# Mutations in a nanobody against an unannotated Lentimonas protein

The target was an unannotated protein from an unclassified Lentimonas, and the sequence used may be a single domain of it. The site was a largely helical surface where lysines and glutamates lay among nonpolar side chains. All structures and outcomes were computed rather than measured, with each effect inferred from the predicted quality of the interface.

Target sequence: MCFSASADEHGHEHEDTPLAEEMSAMGKPFKMLSRTFKKTPDPAKNAEYVAWAETFLKHTKLSAQYTPALVEKLEPAEQKKMEAAYQVAIKESVKTAEQLVVALKAEDYATAKKLLADLNSQKKKGHGKFQEDED

Starting nanobody (VHH) sequence: QVQLQESGGGLVQPGGSLRLSCAASGRTISNYDASWFRQAPGKEREFVAVAWSIANATFYADSVQGRFTVSRDDAKNTVYLQMNSLKPEDTAVYYCAINRGYRGSEPFYYWGQGTQVTVSS

Co-folded model of the target and the binder:
């Protein structure tokens, strides 16, 4: 959810929810880290990597206090289930992001790359769960 | 398209256990939430448990919390329901269902055929 493949949802939630603001603030740091770790990271720039990860973590933690707009449109019984699922998903991402900050501070780039892949997988699963699908 | 087949139902005494399986074919279920529902005679079908497509995430109806465990094995395209400490009120036809999306405010489910569970002295 946090890193939505948002090409599909340009105009639905982005301008008027606190969660959309948090997701927007997470997007650039994640993109910069992902691009960096597709290549060999430069240890001389490690302070930037740590700063991006800390920004990402901050906004991921803040996202936990909100409910996705789609969830709020469901029938009450479905809202309860989806809210529980959202909380599990966001807490998993917070933990992974915390580990990423630790790995980057230690300049453990093999671990950081794995953790970034984990975060991307979590994003894809969240996107699939919180979007409507007719299939 | 997708087909779901439950198995493992049967007759069991109160306090006993059963394990239900739901084998999916025609579609890989890894991106679907997998749920169990049940319907007792004369009652509406009710939610029992869900194993969300998010790893290790589950949710239960209050009436079964602590007694039932839902799990999934995406590599085998199969969903399970372990039912312990069974009570006569658990007697029902149990249905497996999967969904990935919603149609409006409700999930769009694909349903299995059902398997009978009877808990009786």
């Amino acid at each position: 959810m946090c890193f939505s493949a948002s090409a599909d949802e340009h105009g639905h939630e982005h301008e008027d929810t606190p969660l959309a603001e948090e997701m927007s603030a997470m997007g650039k740091p994640f993109k910069m880290l992902s691009r960096t770790f597709k290549k060999t990271p430069d240890p001389a720039k490690n302070a930037e990597y740590v700063a991006w990860a800390e920004t990402f973590l901050k906004h991921t933690k803040l996202s936990a206090q909100y409910t996705p707009a789609l969830v709020e449109k469901l029938e009450p019984a479905e809202q309860k289930k989806m809210e529980a699922a959202y909380q599990v998903a966001i807490k998993e991402s917070v933990k992974t992001a915390e580990q990423l900050v630790v790995a980057l501070k230690a300049e453990d780039y093999a671990t950081a790359k794995k953790l970034l892949a984990d975060l991307n997988s979590q994003k894809k699963k969240g996107h699939g769960k919180f979007q409507e699908d007719e299939d | 398209q997708v087909q779901l087949q439950e198995s493992g139902g049967g007759l069991v005494q109160p306090g006993g256990s059963l394990r239900l399986s739901c084998a999916a074919s025609g579609r890989t279920i890894s991106n679907y939430d997998a749920s169990w529902f049940r319907q007792a005679p004369g009652k509406e079908r009710e939610f029992v448990a869900v194993a969300w497509s998010i790893a290790n995430a589950t949710f239960y109806a209050d009436s079964v919390q602590g007694r039932f465990t839902v799990s999934r094995d995406d590599a085998k395209n199969t969903v399970y329901l372990q039912m312990n400490s069974l009570k006569p009120e658990d007697t029902a036809v149990y249905y497996c269902a999967i969904n990935r999306g919603y149609r409006g405010s409700e999930p769009f489910y694909y349903w299995g055929q059902g398997t009978q569970v009877t808990v009786s002295s």

Numbering runs sequentially along each chain and follows no antibody scheme. Every mutation was made in the binder, on the baseline, meaning the best design up to that point.

In the starting model, CDR2 lay against target K80, K81, A84, A85, V88, A89 and K129, while CDR3 met target L74, E75, E78 and M82. Binder D33 in CDR1 formed a salt bridge with target K129, and framework F47 rested against target K81.

## S53->W and G101->Y

With S53->W and G101->Y, predicted binding moved sharply downward. S53 in CDR2 had only grazed target K125, and G101 in CDR3 had brushed target Q131 and D133. The variant could not be placed reliably on the target. Bulky rings may have crowded the interface or reshaped the loops, but neither mutation could be blamed individually. The starting design remained the baseline.

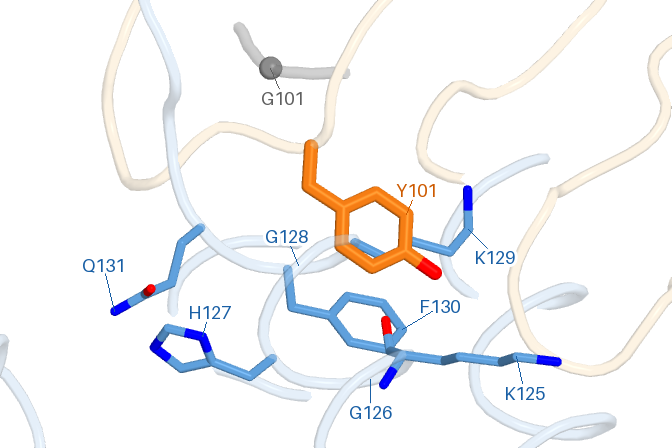
G101->Y overlaid on the baseline pose near target G128, K129 and Q131, with the old side chain gray, the new one orange and target residues blue. Throughout, dashed lines are the polar contacts of just the one model drawn; a bond that most other predictions lack is treated as absent in the text.

## S105->W and Y110->F

Here S105->W and Y110->F, both in CDR3, were examined. Predicted binding was greatly diminished. S105 had rested against target L74 and E75, hydrogen bonding to E75 both between backbones and through a side chain, whereas Y110 had no consistent contact. No dependable pose emerged. A large indole plausibly could not reproduce the close polar fit of serine, although the pair left that unproven.

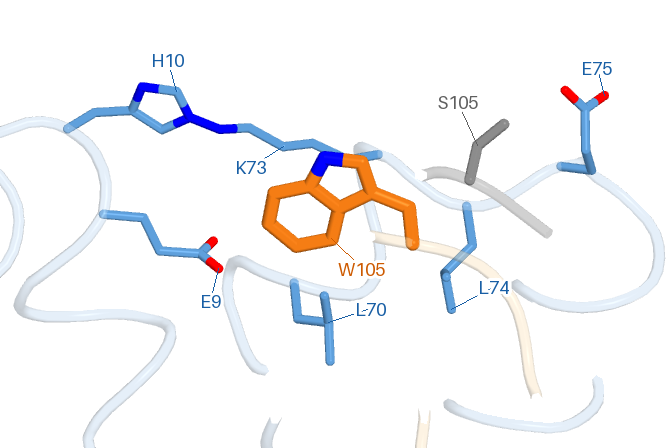
S105->W near target K73, L74 and E75.

## I54->Y

Against the target, the I54->Y form was predicted to perform worse than the baseline. I54 in CDR2 had lain against target A89 and K129, a suitable setting for a nonpolar side chain because much of a lysine is hydrocarbon. The variant's placement was uncertain, so its contacts offered no explanation. In this background, the larger ring was apparently harder to accommodate.

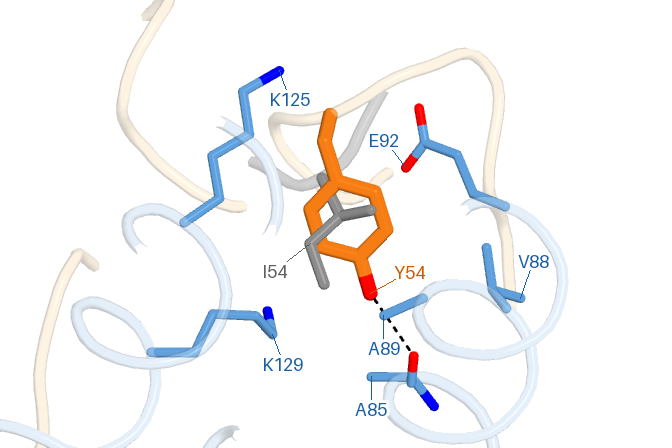
I54->Y near target A89, K125 and K129.

## Y32->K and S105->M

The variant carrying Y32->K and S105->M performed far worse than the baseline in the prediction. Y32 in CDR1 had made no lasting contact, and the variant had no reliable pose. Methionine lacks the hydroxyl that suited S105 to target E75, while lysine added positive charge to a binder facing a lysine-rich site. Either could have contributed.

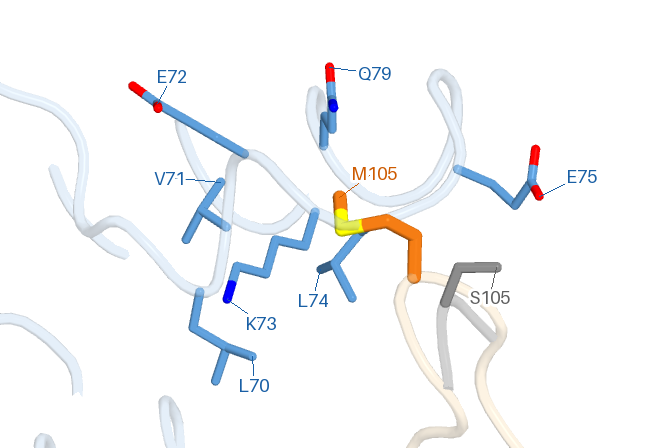
S105->M overlaid on the baseline pose near target K73, L74 and E75.

## W52->K and I54->L

For W52->K with I54->L, the direction of predicted binding was downward. W52 in CDR2 had spread its ring across target K81, A84, A85 and K129, and I54 had met target A89 and K129. The new arrangement could not be established. Exchanging a broad aromatic face for a positive charge among lysines seemed the likelier cause, though leucine also altered the shape at position 54.

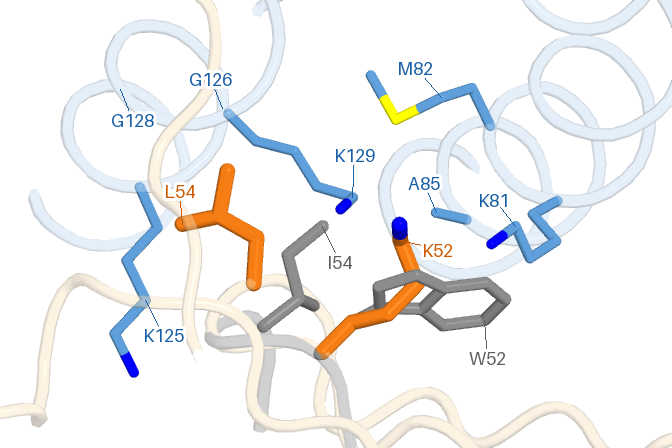
W52->K and I54->L overlaid on the baseline pose near target K81, A85 and K129.

## D33->A and G104->R

When D33->A and G104->R were examined, modelled binding was greatly diminished. Alanine removed the carboxylate that had paired with target K129, and arginine replaced a flexible CDR3 glycine that had only skimmed target L74. No trustworthy pose resulted. The lost salt bridge, a more positive binder and a strained loop were all possible causes.

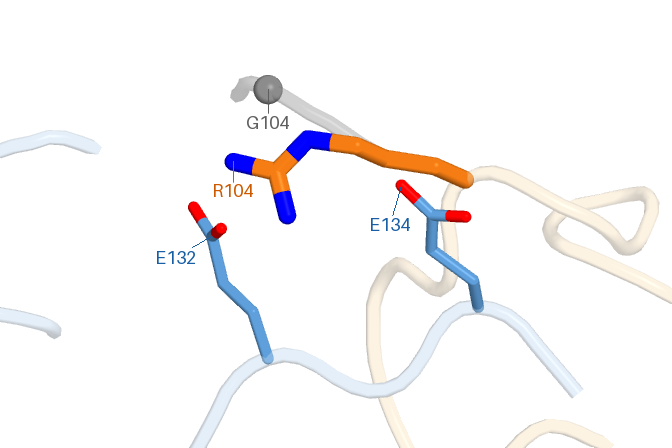
G104->R overlaid on the baseline pose near target E132 and E134.

## G101->S

The G101->S form was predicted to perform about on a par with the baseline. Glycine had lightly touched target Q131 and D133, and serine made no persistent contact. This peripheral position appeared to tolerate a small side chain without benefiting from it, and the mutation was not kept.

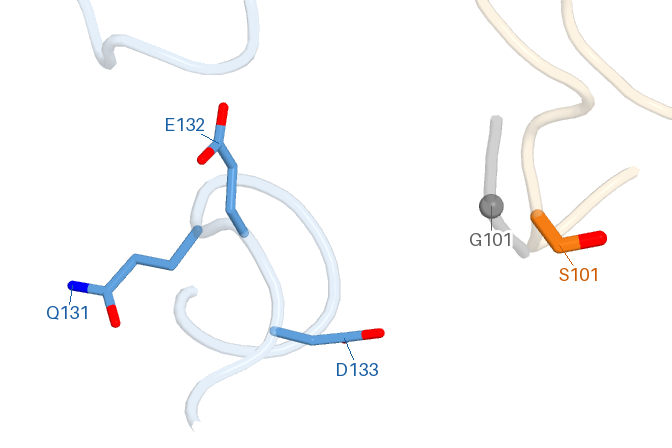
G101->S near target Q131, E132 and D133.

## Y32->K and Y102->V

Against the target, the modelled variant with Y32->K and Y102->V performed far worse than the baseline. Y102 in CDR3 had leaned on target L74 and M82 and hydrogen bonded to target E78. The variant found no well-defined position. Valine may have been too short for that nonpolar patch, but the charge added at position 32 could also have been responsible.

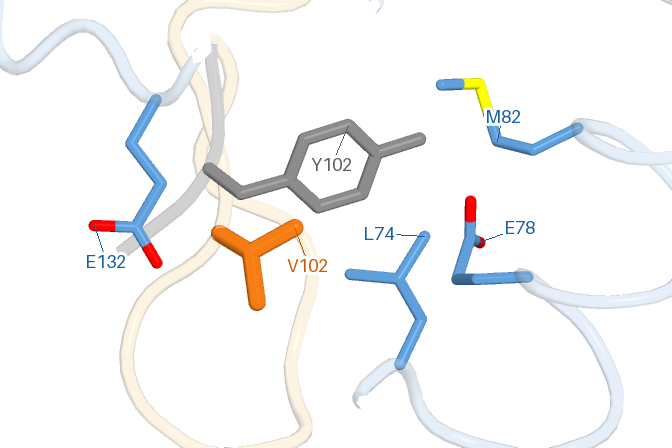
Y102->V overlaid on the baseline pose near target L74, E78 and M82.

## R100->Y and R103->E

With R100->Y and R103->E in CDR3, predicted binding moved upward, and both mutations entered the baseline. The contacts did not explain the gain: position 100 only grazed target G128 before and after, and position 103 had no stable partner in either form. The pair lowered the binder's net charge by three units, which may have eased repulsion from the site's lysines.

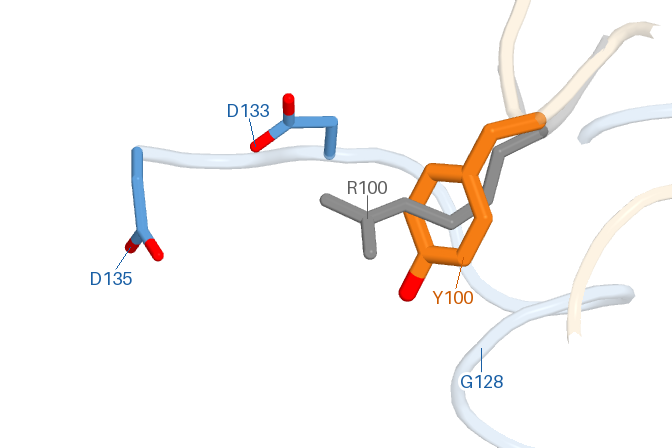
R100->Y near target G128, D133 and D135.

## P107->R

Here P107->R in CDR3 was examined. Predicted binding was greatly diminished. Proline had sat against target E78, and although arginine could in principle pair with that glutamate, no reliable complex was obtained. The proline ring restricts the backbone, so it may have held the loop in a shape suited to the target.

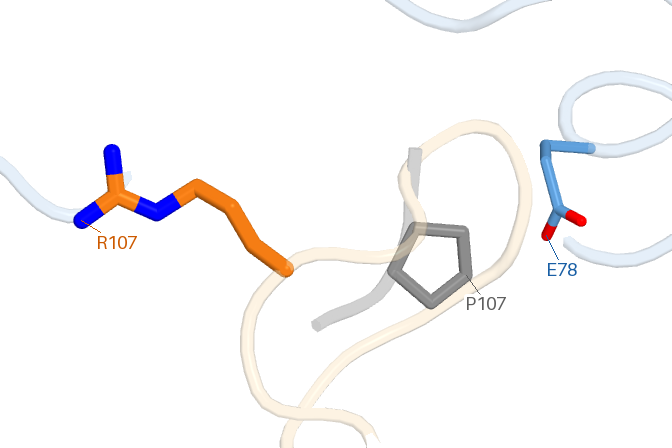
P107->R overlaid on the baseline pose near target E78.

## I54->Y and T58->K

The form with I54->Y and T58->K was predicted to perform worse than the baseline. Y54 met target A89, K125 and K129, just as I54 did in this baseline, and position 58 in CDR2 had no regular contact either way. Binder Y109 even gained a hydrogen bond to target K81. The contacts therefore left the decline unexplained, though an awkward tyrosine or the added positive charge might account for it.

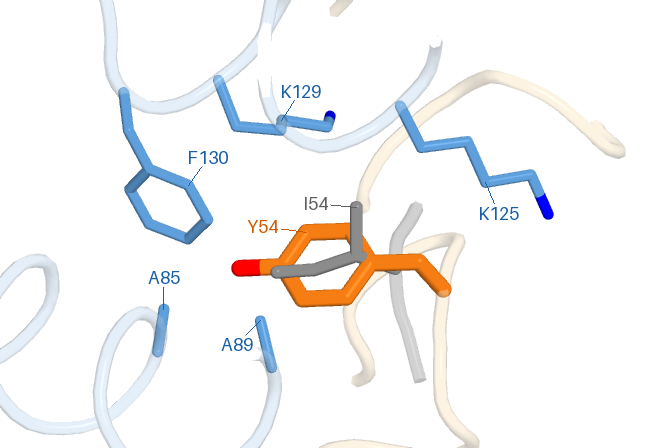
I54->Y near target A89, K125, K129 and F130.

## I54->Y and A57->L

The variant combining I54->Y and A57->L performed far worse than the baseline in the prediction. A57 in CDR2 had touched target V88, beside the contact of I54 with target A89, and the variant could not be positioned with confidence. Enlarging both side chains may have kept the loop from seating against the helix, although the effect of leucine was not isolated.

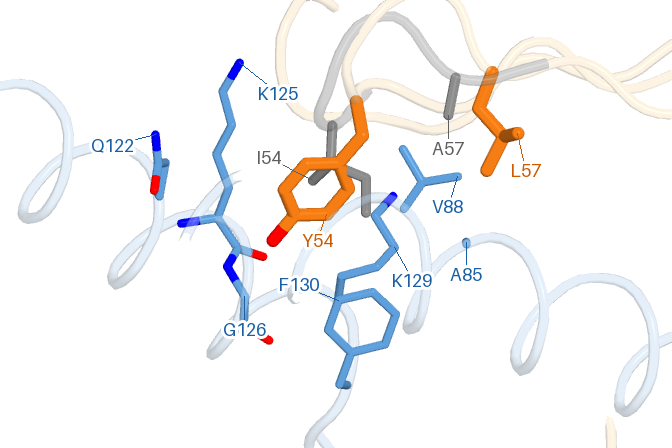
I54->Y and A57->L near target A85, V88, K125 and K129.

## W52->M and G101->R

For W52->M with G101->R, the direction of predicted binding was steeply downward. In this baseline W52 covered target K81, A84 and A85, while G101 had no sustained contact. The variant's pose was unresolved. Flexible methionine may have been a poor substitute for a flat indole, and arginine brought bulk and charge that the tolerated serine at position 101 had lacked.

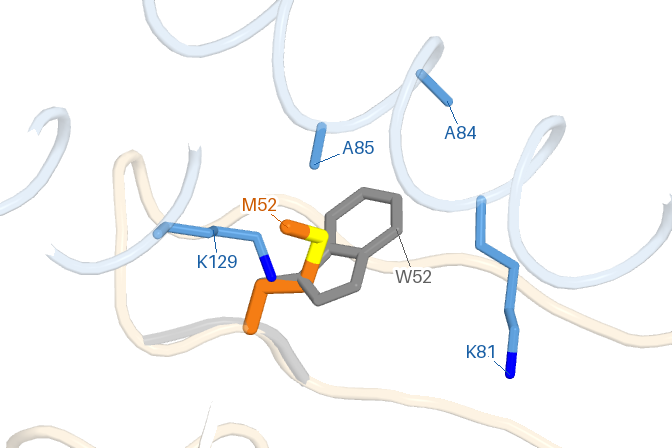
W52->M overlaid on the baseline pose near target K81, A84, A85 and K129.

## A55->P

Here A55->P in CDR2 was examined. Predicted binding was greatly enhanced, and the mutation joined R100->Y and R103->E in the baseline. Alanine had scarcely reached target V88 and E92, whereas proline nestled against target A85, V88 and A89.

Elsewhere, binder I54 gained a backbone hydrogen bond to target K129, framework D62 a salt bridge with target K80, and binder Y109 a hydrogen bond to target K81. The compact nonpolar ring probably suited this alanine and valine patch, and its rigidity may have steadied the loop so that the wider interface fitted more closely.

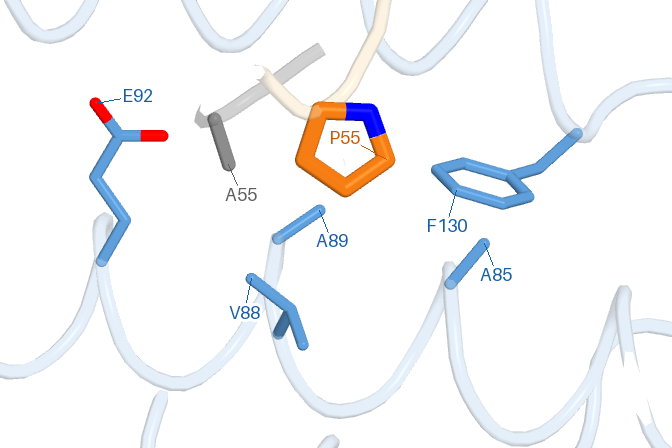
A55->P near target A85, V88, A89 and E92.

## Y102->S and Y109->R

Against the target, the form with Y102->S and Y109->R was predicted to perform far worse than the baseline. The binder shifted position. Whereas Y102 had covered target L74 and M82, S102 lay against target K80. Position 109 in CDR3 lost its hydrogen bond to target K81 and only brushed target Q65. Binder S105 also lost its hold on target L74 and E75. Removing nonpolar bulk and placing a positive charge near a lysine could each have displaced CDR3.

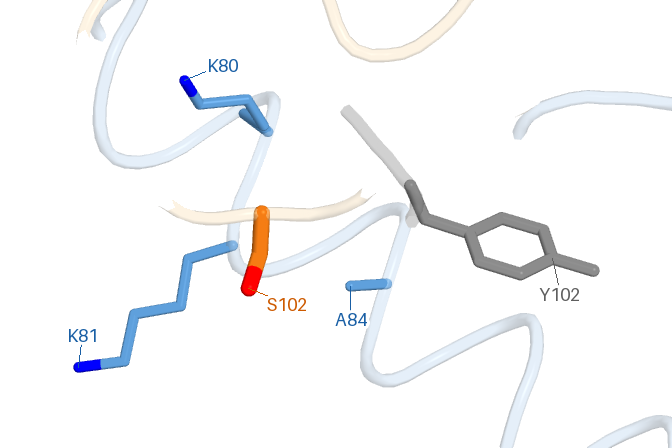
Y102->S near target K80, K81 and A84, with the baseline binder overlaid on the variant's pose.

## I54->Y and Y102->I

The modelled variant with I54->Y and Y102->I performed better than the baseline, and both mutations were kept. I54 had rested on target K125 and made a backbone hydrogen bond to target K129. Y54 preserved those interactions and also reached target A89, G126 and F130. I102 maintained the nonpolar contact with target L74 and M82. Binder P55 gained contact with target K129, and binder E106 no longer lay against the like-charged target E75.

Every earlier variant containing Y54 had fared worse than its baseline, and all had lacked both P55 and I102. Proline may have positioned the loop to accept the ring, or isoleucine may have supplied the gain, perhaps by easing the repulsion between the glutamates. These possibilities were not separated.

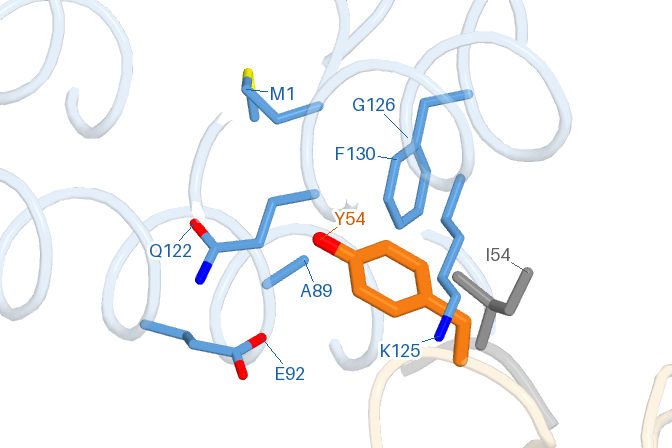
I54->Y near target A89, K125, G126 and F130.

## The design with I54->Y, A55->P, R100->Y, Y102->I and R103->E

The best design overall carried these five mutations. Its interface was modelled with confidence, and it was predicted to bind far better than the starting nanobody.

Final sequence: QVQLQESGGGLVQPGGSLRLSCAASGRTISNYDASWFRQAPGKEREFVAVAWSYPNATFYADSVQGRFTVSRDDAKNTVYLQMNSLKPEDTAVYYCAINYGIEGSEPFYYWGQGTQVTVSS

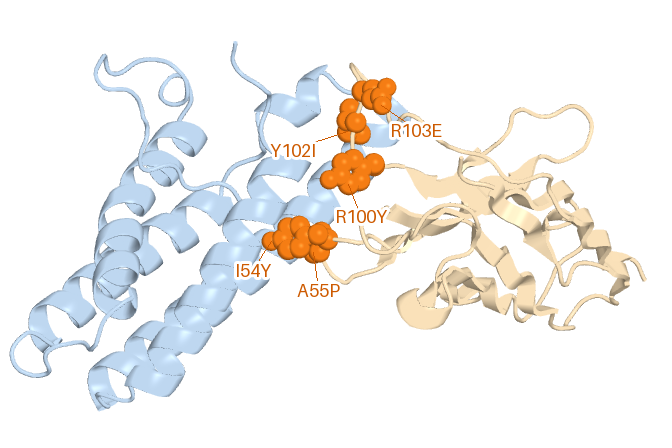
The whole final complex, with the target pale blue, the binder pale orange and side chains that differ from the start as orange spheres.

## What the predictions favored

Against the helical face, the predictions favored aromatic and compact nonpolar side chains in the binder. F47, W52 and F59 together covered target K80, K81, A84 and A85, while P55 and the small A57 fitted around target V88. Proline at position 55 was the only mutation shown to help by itself. Position 54 accepted isoleucine, and tyrosine was favored only in the company of P55 and I102.

Polar partners completed the modelled interface: acidic D33 and D62 for target K129 and K80, the small hydrogen-bonding S105 for target E75, and Y109 for target E78 and K81. CDR3 also appeared to need proline at position 107 and a sizeable hydrophobic side chain at position 102, isoleucine or tyrosine, against target L74 and M82.

The predictions argued against replacing W52 or D33, enlarging A57 or S105, and shrinking position 102 to valine or serine, although that evidence came from paired mutations. They also pointed away from added positive charge. Every variant that introduced lysine or arginine fared worse, and the one that removed two arginines fared better, as might be expected at a lysine-rich site.